The target is a YbaB/EbfC DNA-binding family protein from Actinomycetes.

Target sequence: MSAGGLDVEAFLDRLRGIATEWESAHDQLETLRISTTSRDRLATATADSGGSVVDLVLAPGLRRHGSEVVAASILEATSAAVEQANTRRAELVSGSVALAVSGRRRAAEDAARHHTDPAPAGRGTA

Starting binder: SSKLEDEIVEQLGKIWRLAKILPPEKPGAVFELIVLKAFADSADPEVLENPTEEERREWKEFLIEMFERAAEKEGDPELKKFVEEFKKRVQ

Co-folded model of the target and the binder:
Amino acid sequence: MSAGGLDVEAFLDRLRGIATEWESAHDQLETLRISTTSRDRLATATADSGGSVVDLVLAPGLRRHGSEVVAASILEATSAAVEQANTRRAELVSGSVALAVSGRRRAAEDAARHHTDPAPAGRGTA
Amino acid sequence: SSKLEDEIVEQLGKIWRLAKILPPEKPGAVFELIVLKAFADSADPEVLENPTEEERREWKEFLIEMFERAAEKEGDPELKKFVEEFKKRVQ
């Protein structure tokens, strides 16, 4: 199969780079754990990239506190851990897409300065 | 099929699987954008700016073949659907 004007080796190298960067982001997401401790230090919660609480550690001496205080500490720690994990996941996803696009955006921006024809139906819609 | 084409097909499969995970809502659109930009960055700027009809046809056929081979190798119905829709848009 020929594709005139295409540098097939360069195309492959760019695809490899994208796959490598996205694999790294995926691996970081799989291992992401965010731990947060309540202000009164009664509860430490750990969340994963999916927003699930995967660990909860409670301080000794819980009976010195009312059950409503303990429950509030648990909710504080779990909510904060999930919020931070969701924020971190969003940063990793946005960064990986931005990296893959930014290098090629510069090339596309340079090409656009030369008033190119609209992309063939495949390029414009695909 | 050449060794370079086989490797392209392999990388398209990897990118597709990751596109389904990282940007979960529209994997076909992200996959297409990223692959087409990589393709354009690898093309002769003069051809990209003013392609002949034959060059446009060759590029469409090359991309369709790579996508079809990736869909067959992955066995993923969603990727196969993307390829059929892509073919309709470019023909």

All structures and effects on binding here are computed predictions, not measurements.

## Candidate 1: position 62

We begin with Phe62Tyr in the binder, and predicted binding is about the same. Phenylalanine lies against the target's Met1, Ala3, Leu6 and Phe11. Tyrosine keeps Ala3 and Leu6 but trades the others for Ser2, suggesting that either aromatic ring can serve here.

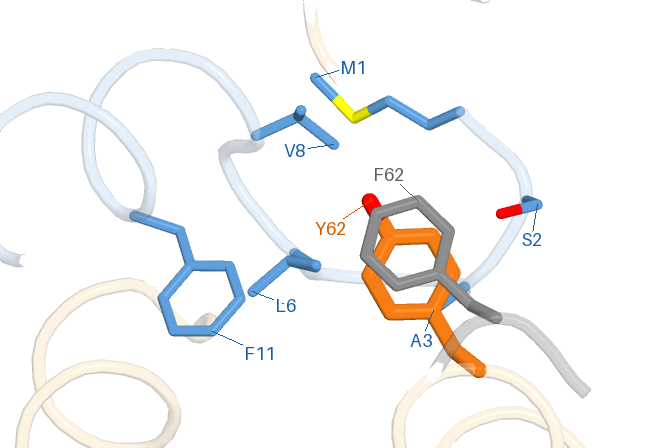
Phe62Tyr, with the old side chain gray, the new one orange, and target residues, including Ala3, Leu6 and Phe11, blue. These views use one predicted model apiece and draw its polar contacts as dashes; a bond that most other predictions lack is treated as absent in the text.

## Candidate 2: position 89

With Arg89His, the predicted effect is neutral. The binder's arginine has no stable partner on the target, whereas histidine meets target Arg123 in a shifted pose. Binder Val30 also reaches target Trp22, without evident benefit.

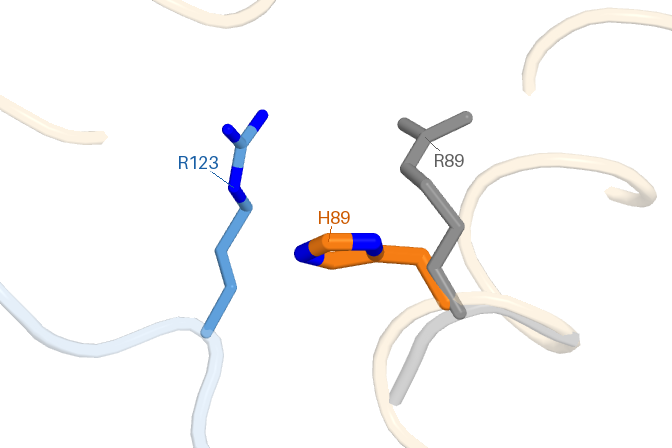
Arg89His beside target Arg123, with the old binder overlaid on the new pose.

## Candidate 3: positions 15, 18 and 34

Ile15Phe/Leu18Arg/Ile34Gln is predicted to bind far more weakly. Binder Ile15 nestles among the target's Leu15, Ile18, Ala19 and Trp22, of which phenylalanine keeps only Ile18 and Trp22. Binder Arg18 makes a salt bridge to target Glu23 but loses His26. Binder Gln34 stays on target Ile18 while exchanging Trp22 and Ala100 for Val97. A bulky ring and a polar amide plausibly suit this hydrophobic patch poorly, though we cannot blame any one swap.

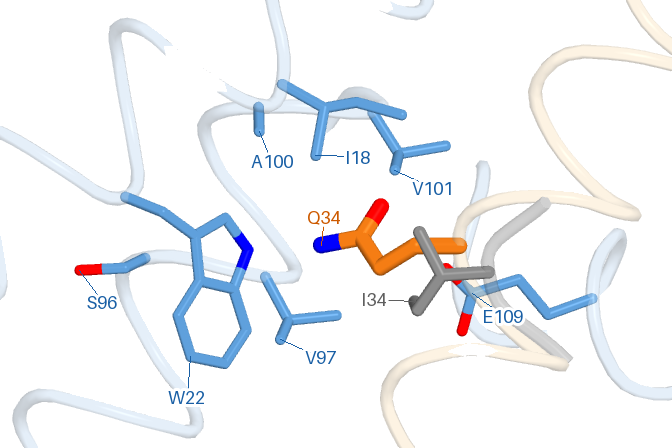
Ile34Gln near the target's Ile18, Trp22, Val97 and Ala100.

## Candidate 4: positions 49, 56 and 61

By the score, Glu49Thr/Arg56Tyr/Glu61Leu is level with the parent, our best design so far and still the starting one. Binder Glu61 only grazes target Met1, and the other residues, old and new, make no lasting contact with the target.

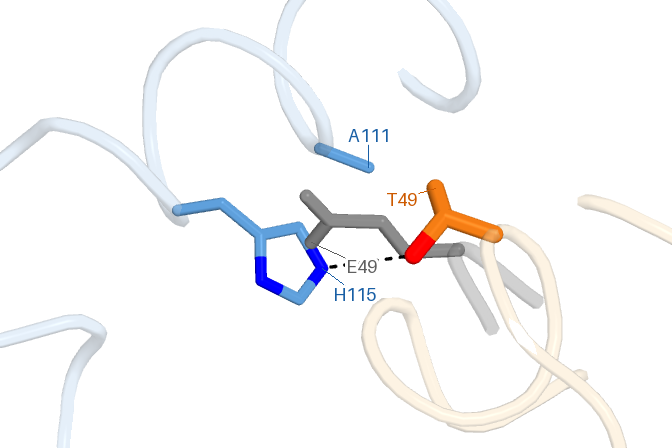
Glu49Thr with target Ala111 and His115, the old binder overlaid on the new pose.

## Candidate 5: positions 15, 58 and 65

Predicted binding is weaker for Ile15Pro/Glu58Gln/Glu65Asp. The pose moves, and proline retains only target Ile18 from isoleucine's patch. Binder Gln58 keeps the hydrogen bond to target Gly4 and adds Ala3, while binder Asp65 lets go of target Met1. Proline, lacking the backbone NH a helix uses, is a likely culprit, but it is not tested alone.

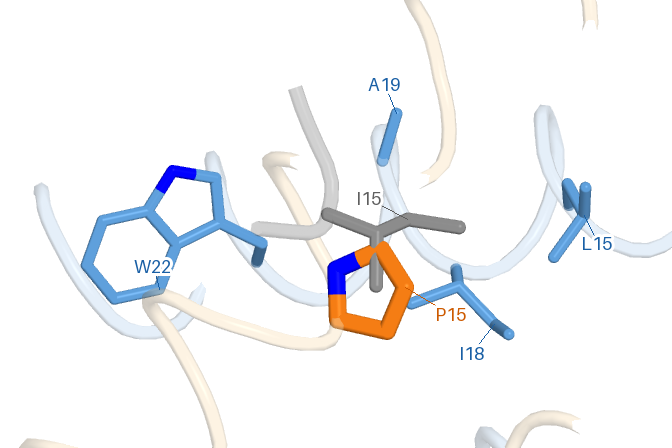
Ile15Pro facing the target's Leu15, Ile18, Ala19 and Trp22.

## Candidate 6: position 58

Glu58Leu is predicted to bind about as tightly as the parent. Leucine cannot make glutamate's hydrogen bond to the backbone of target Gly4, and leans on target Ala3 instead. That bond appears replaceable.

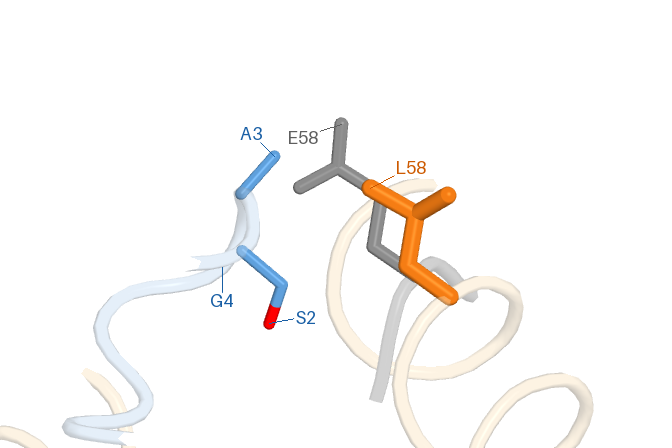
Glu58Leu beside the target's Ser2, Ala3 and Gly4.

## Candidate 7: positions 48, 59 and 89

Leu48Glu/Trp59Tyr/Arg89Lys leaves predicted binding essentially unchanged. Of these binder positions, only 59 engages the target. In a shifted pose, tyrosine hydrogen-bonds to the backbone of target Gly4, as tryptophan does, while its packing moves from Ala3 to Gly4 and Gly5.

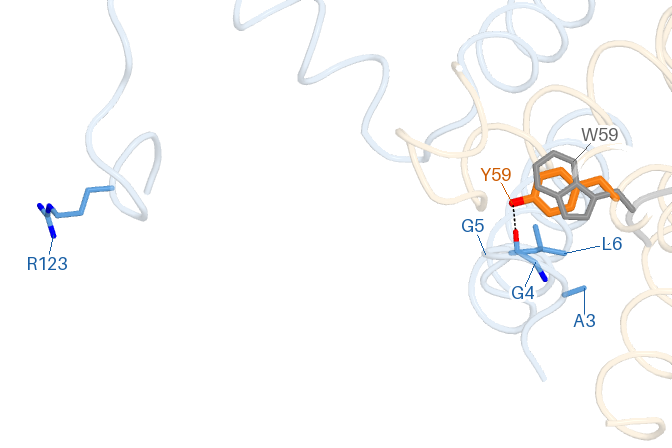
Trp59Tyr along the target stretch from Ala3 to Leu6.

## Candidate 8: positions 18, 49 and 56

The predicted effect of Leu18His/Glu49Tyr/Arg56Phe is neutral. Histidine covers the target's Trp22, Glu23 and His26 just as leucine does, which makes sense for a partly polar surface. The new tyrosine and phenylalanine find no steady partner.

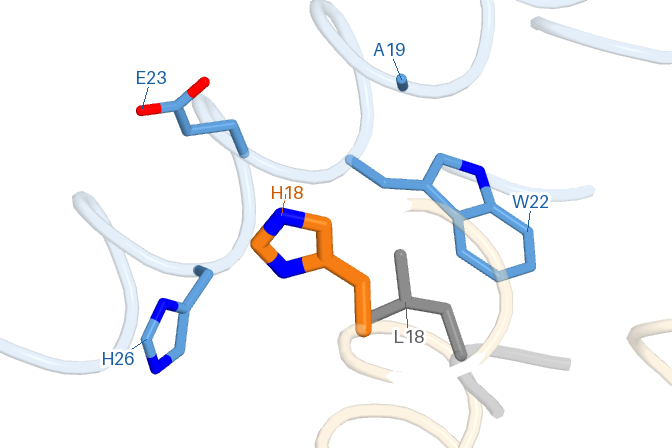
Leu18His against the target's Trp22, Glu23 and His26.

## Candidate 9: position 89

Arg89Lys alone ties with the parent by the score. The swap preserves a positive charge, and neither side chain settles on the target, so the small contact changes elsewhere have no obvious link to it.

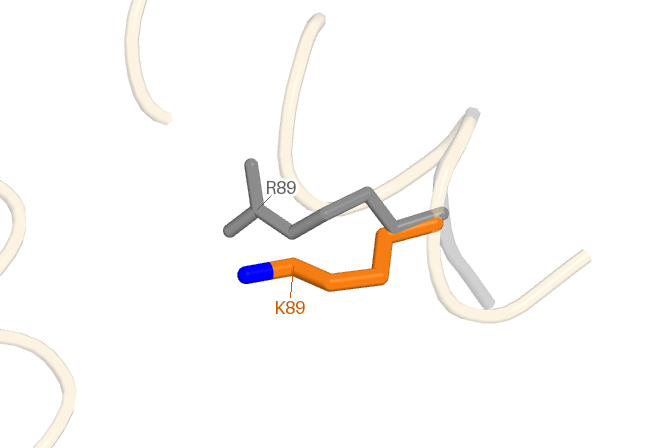
Arg89Lys, with the old binder overlaid on the new pose and no target residue near enough to draw.

## Candidate 10: position 38

For Ala38Val, predicted binding holds steady. Alanine touches target Phe11, and the larger valine also reaches Arg14 and Leu15. However, the pose shifts and binder Asp41 loses its backbone hydrogen bond to target Arg14, perhaps offsetting the added packing.

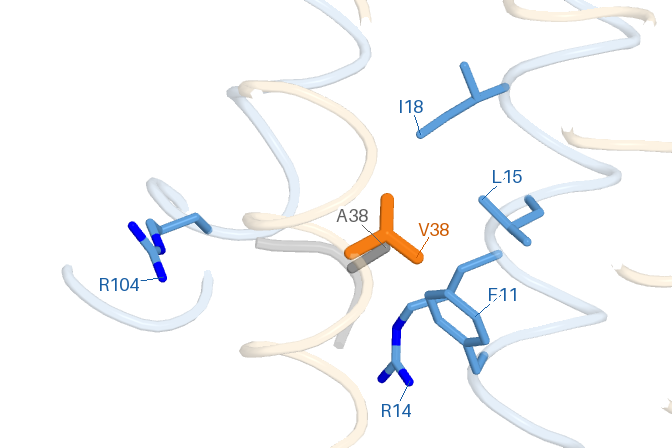
Ala38Val among the target's Phe11, Arg14 and Leu15.

## Candidate 11: positions 4, 5 and 50

Leu4Tyr/Glu5Arg/Asn50Arg has a neutral predicted effect. As the pose adjusts, binder Tyr4 keeps leucine's contacts with target Val8 and Glu9 and hydrogen-bonds to the latter. Binder Arg5 bonds to the backbone of target Met1, which glutamate only brushes, and position 50 remains uninvolved. Such polar bonds may gain little because water competes for them.

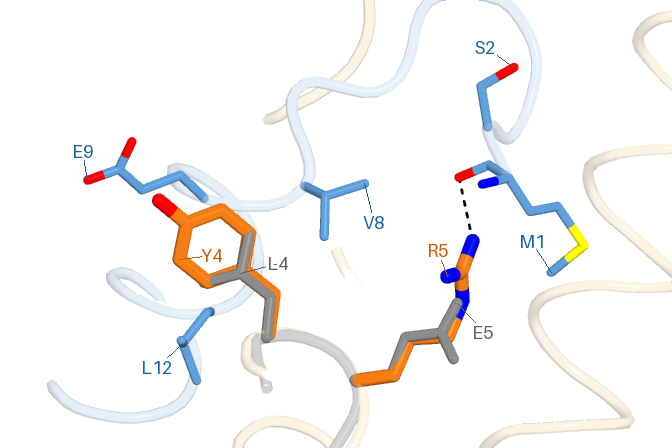
Leu4Tyr/Glu5Arg near target Met1, Val8 and Glu9, with the old binder overlaid on the new pose.

## Candidate 12: position 23

Pro23Val is predicted to bind more tightly. Proline, in a binder loop, has no consistent target contact, but valine rests on target Val97. The pose shifts too: binder Val30 meets target Trp22, and binder Leu18 trades target His26 for Ala19. The Val30 contact also appears in neutral candidates, so the hydrophobic contact with Val97, or a freer loop, is the likelier explanation. This becomes the parent.

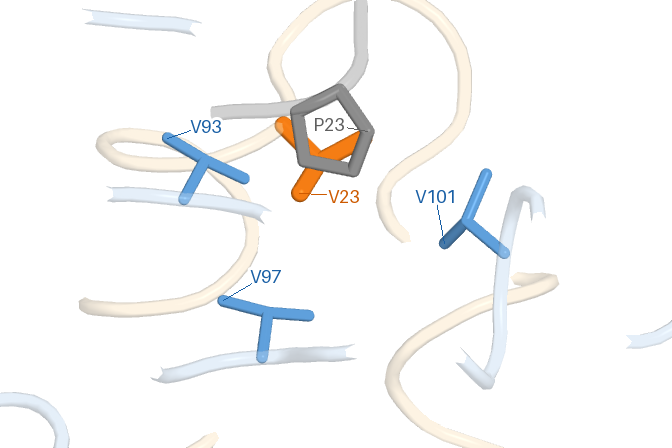
Pro23Val facing the target's Val93, Val97 and Val101.

## Candidate 13: positions 1, 18 and 23

Ser1Asn/Leu18Lys/Val23Phe matches the new parent by the score. Asparagine firms up serine's glancing contact with target Met1. Lysine gives up target Ala19 but forms a salt bridge to Glu23 and a hydrogen bond to His26. Phenylalanine spreads from target Val97 onto Trp22 and Val93. The contacts look richer and do not explain the tie.

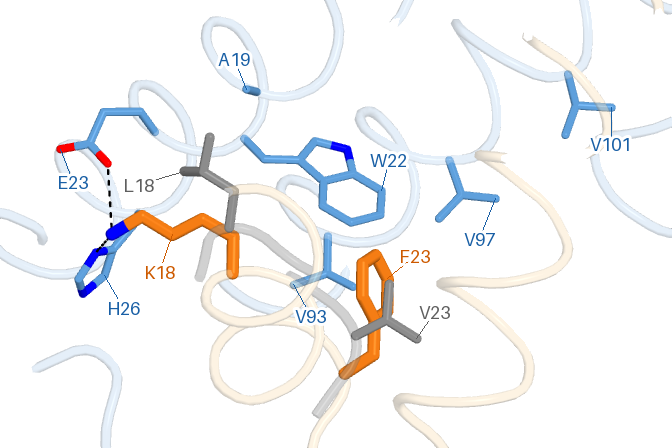
Leu18Lys/Val23Phe with the target's Trp22, Glu23, His26, Val93 and Val97.

## Candidate 14: position 12

With Leu12Phe, predicted binding hardly changes. The ring keeps leucine's contact with target Leu15 and adds Phe11. In the altered pose, binder Val35 loses target Phe11, so one hydrophobic contact may simply replace another.

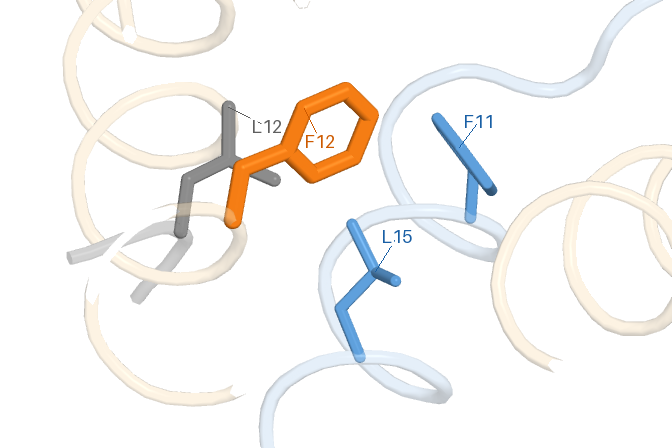
Leu12Phe next to the target's Phe11 and Leu15.

## Candidate 15: positions 8, 34 and 38

Ile8Met/Ile34Val/Ala38Ser makes predicted binding stronger. Methionine keeps target Phe11 and Leu12 but releases Leu15. Valine holds target Ile18 and Trp22 and picks up Ala100, while serine adds target Arg14 to alanine's Phe11. Elsewhere, binder Leu22 gains target Val93, and binder Lys37 lies against target Val101 and hydrogen-bonds to its backbone. A smaller residue at 34 may let the binder's second helix seat better, but the credit belongs to the set. All three swaps join Val23 in the new parent.

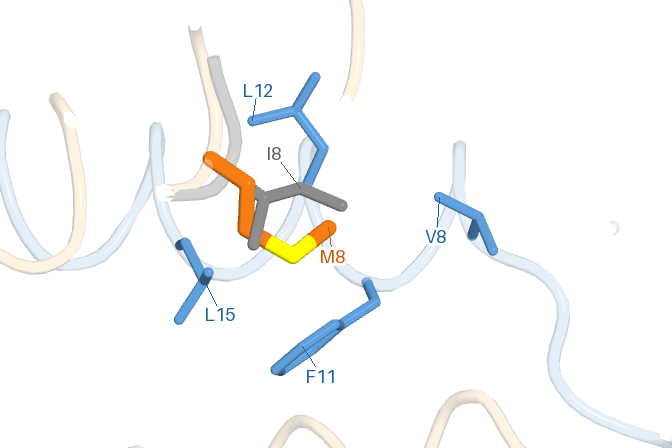
Ile8Met among the target's Val8, Phe11, Leu12 and Leu15.

## Candidate 16: positions 4, 39 and 43

Leu4Asn/Phe39Val/Ala43Phe is predicted to bind much like this parent. Binder position 4 moves from target Glu9 to Leu12. Valine keeps target Phe11 but loses Leu6, while the new phenylalanine covers target Gly5 and Leu6, which alanine scarcely reaches. Bulk added in one place may compensate for bulk removed nearby.

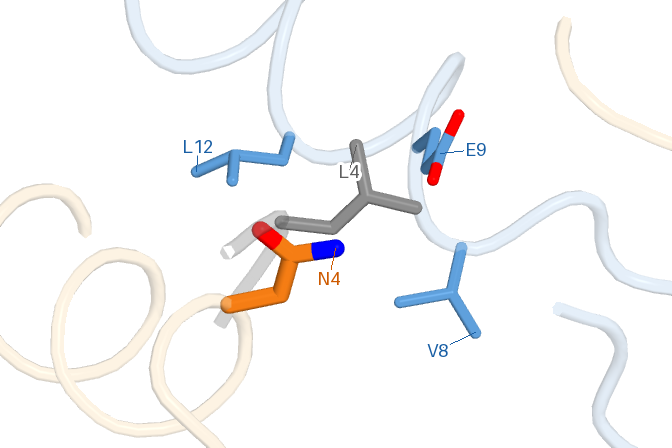
Leu4Asn near the target's Val8, Glu9 and Leu12.

## Candidate 17: positions 7, 22 and 44

The predicted effect of Glu7Met/Leu22Gln/Asp44Leu is strongly negative. Methionine forfeits the salt bridge to target Arg16. Glutamine keeps leucine's contacts and adds hydrogen bonds to target Ser96 and the Trp22 backbone, yet puts a polar group by hydrophobic Trp22 and Val93. Binder Leu44 preserves the backbone hydrogen bond with target Gly5 but not the packing. The lost charge pair or the cost of burying an amide could be responsible, and we cannot separate the swaps.

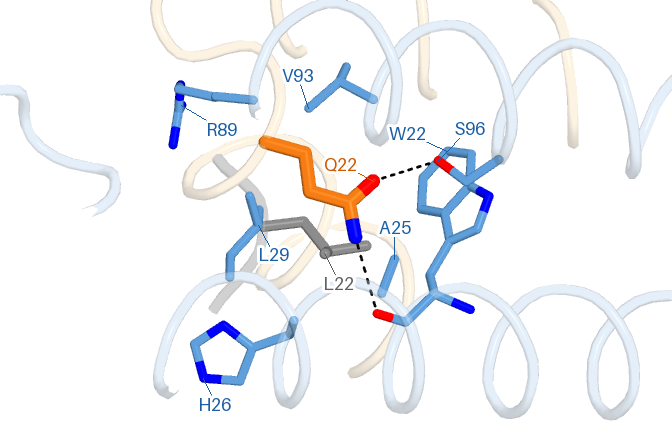
Leu22Gln amid the target's Trp22, Arg89, Val93 and Ser96.

## Candidate 18: position 15

Ile15Ser is inferior by the score. Isoleucine fills the space between the target's Leu15, Ile18, Ala19 and Trp22, whereas small, polar serine loses Ile18 and only skims the rest. Because this swap stands alone, it is our clearest evidence that the position calls for hydrophobic bulk.

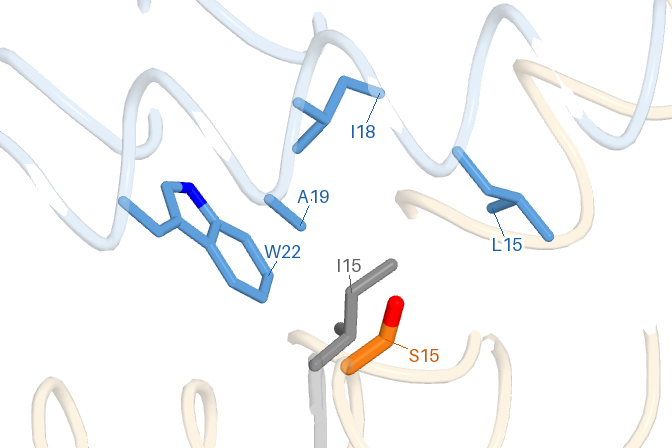
Ile15Ser opposite the target's Leu15, Ile18, Ala19 and Trp22.

## What the predictions favor

The best design is candidate 15, which carries Ile8Met/Pro23Val/Ile34Val/Ala38Ser. It is predicted to bind far more tightly than the start, with a confidently modelled interface.

Final binder: SSKLEDEMVEQLGKIWRLAKILVPEKPGAVFELVVLKSFADSADPEVLENPTEEERREWKEFLIEMFERAAEKEGDPELKKFVEEFKKRVQ

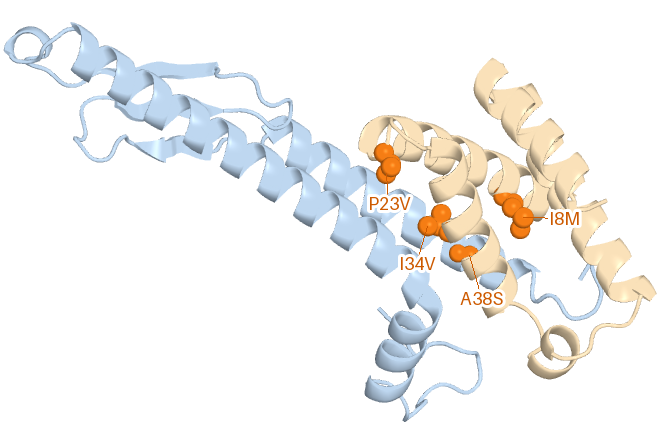
The final complex, with the target pale blue, the binder pale orange and side chains that differ from the start as orange spheres.

The predictions favor a hydrophobic face fitted to the target helix bearing Phe11, Leu15, Ile18 and Trp22. The binder's Met8, Leu12, Val35 and Phe39 cover one end, and its Ile15, Leu22, Val30 and Val34 the other. Met8, Val34 and the small Ser38 are favored as a group. Valine is preferred to proline at binder position 23, although its direct contact does not persist in the final model.

Around that face, the best model pairs binder Glu7 with target Arg16, and hydrogen-bonds the binder's Lys37, Ser42 and Asp44 to the target backbone. Binder position 18 accepts leucine, histidine or lysine in the combinations tried, and swaps at 4, 59, 62 or away from the interface make little predicted difference.

Above all, the predictions argue against disturbing binder Ile15, since every candidate that replaces it fares worse. More tentatively, because these swaps come only in groups, they disfavor glutamine at binder positions 22 and 34 and the loss of the acid at 7. Extra contacts alone are no promise of stronger predicted binding.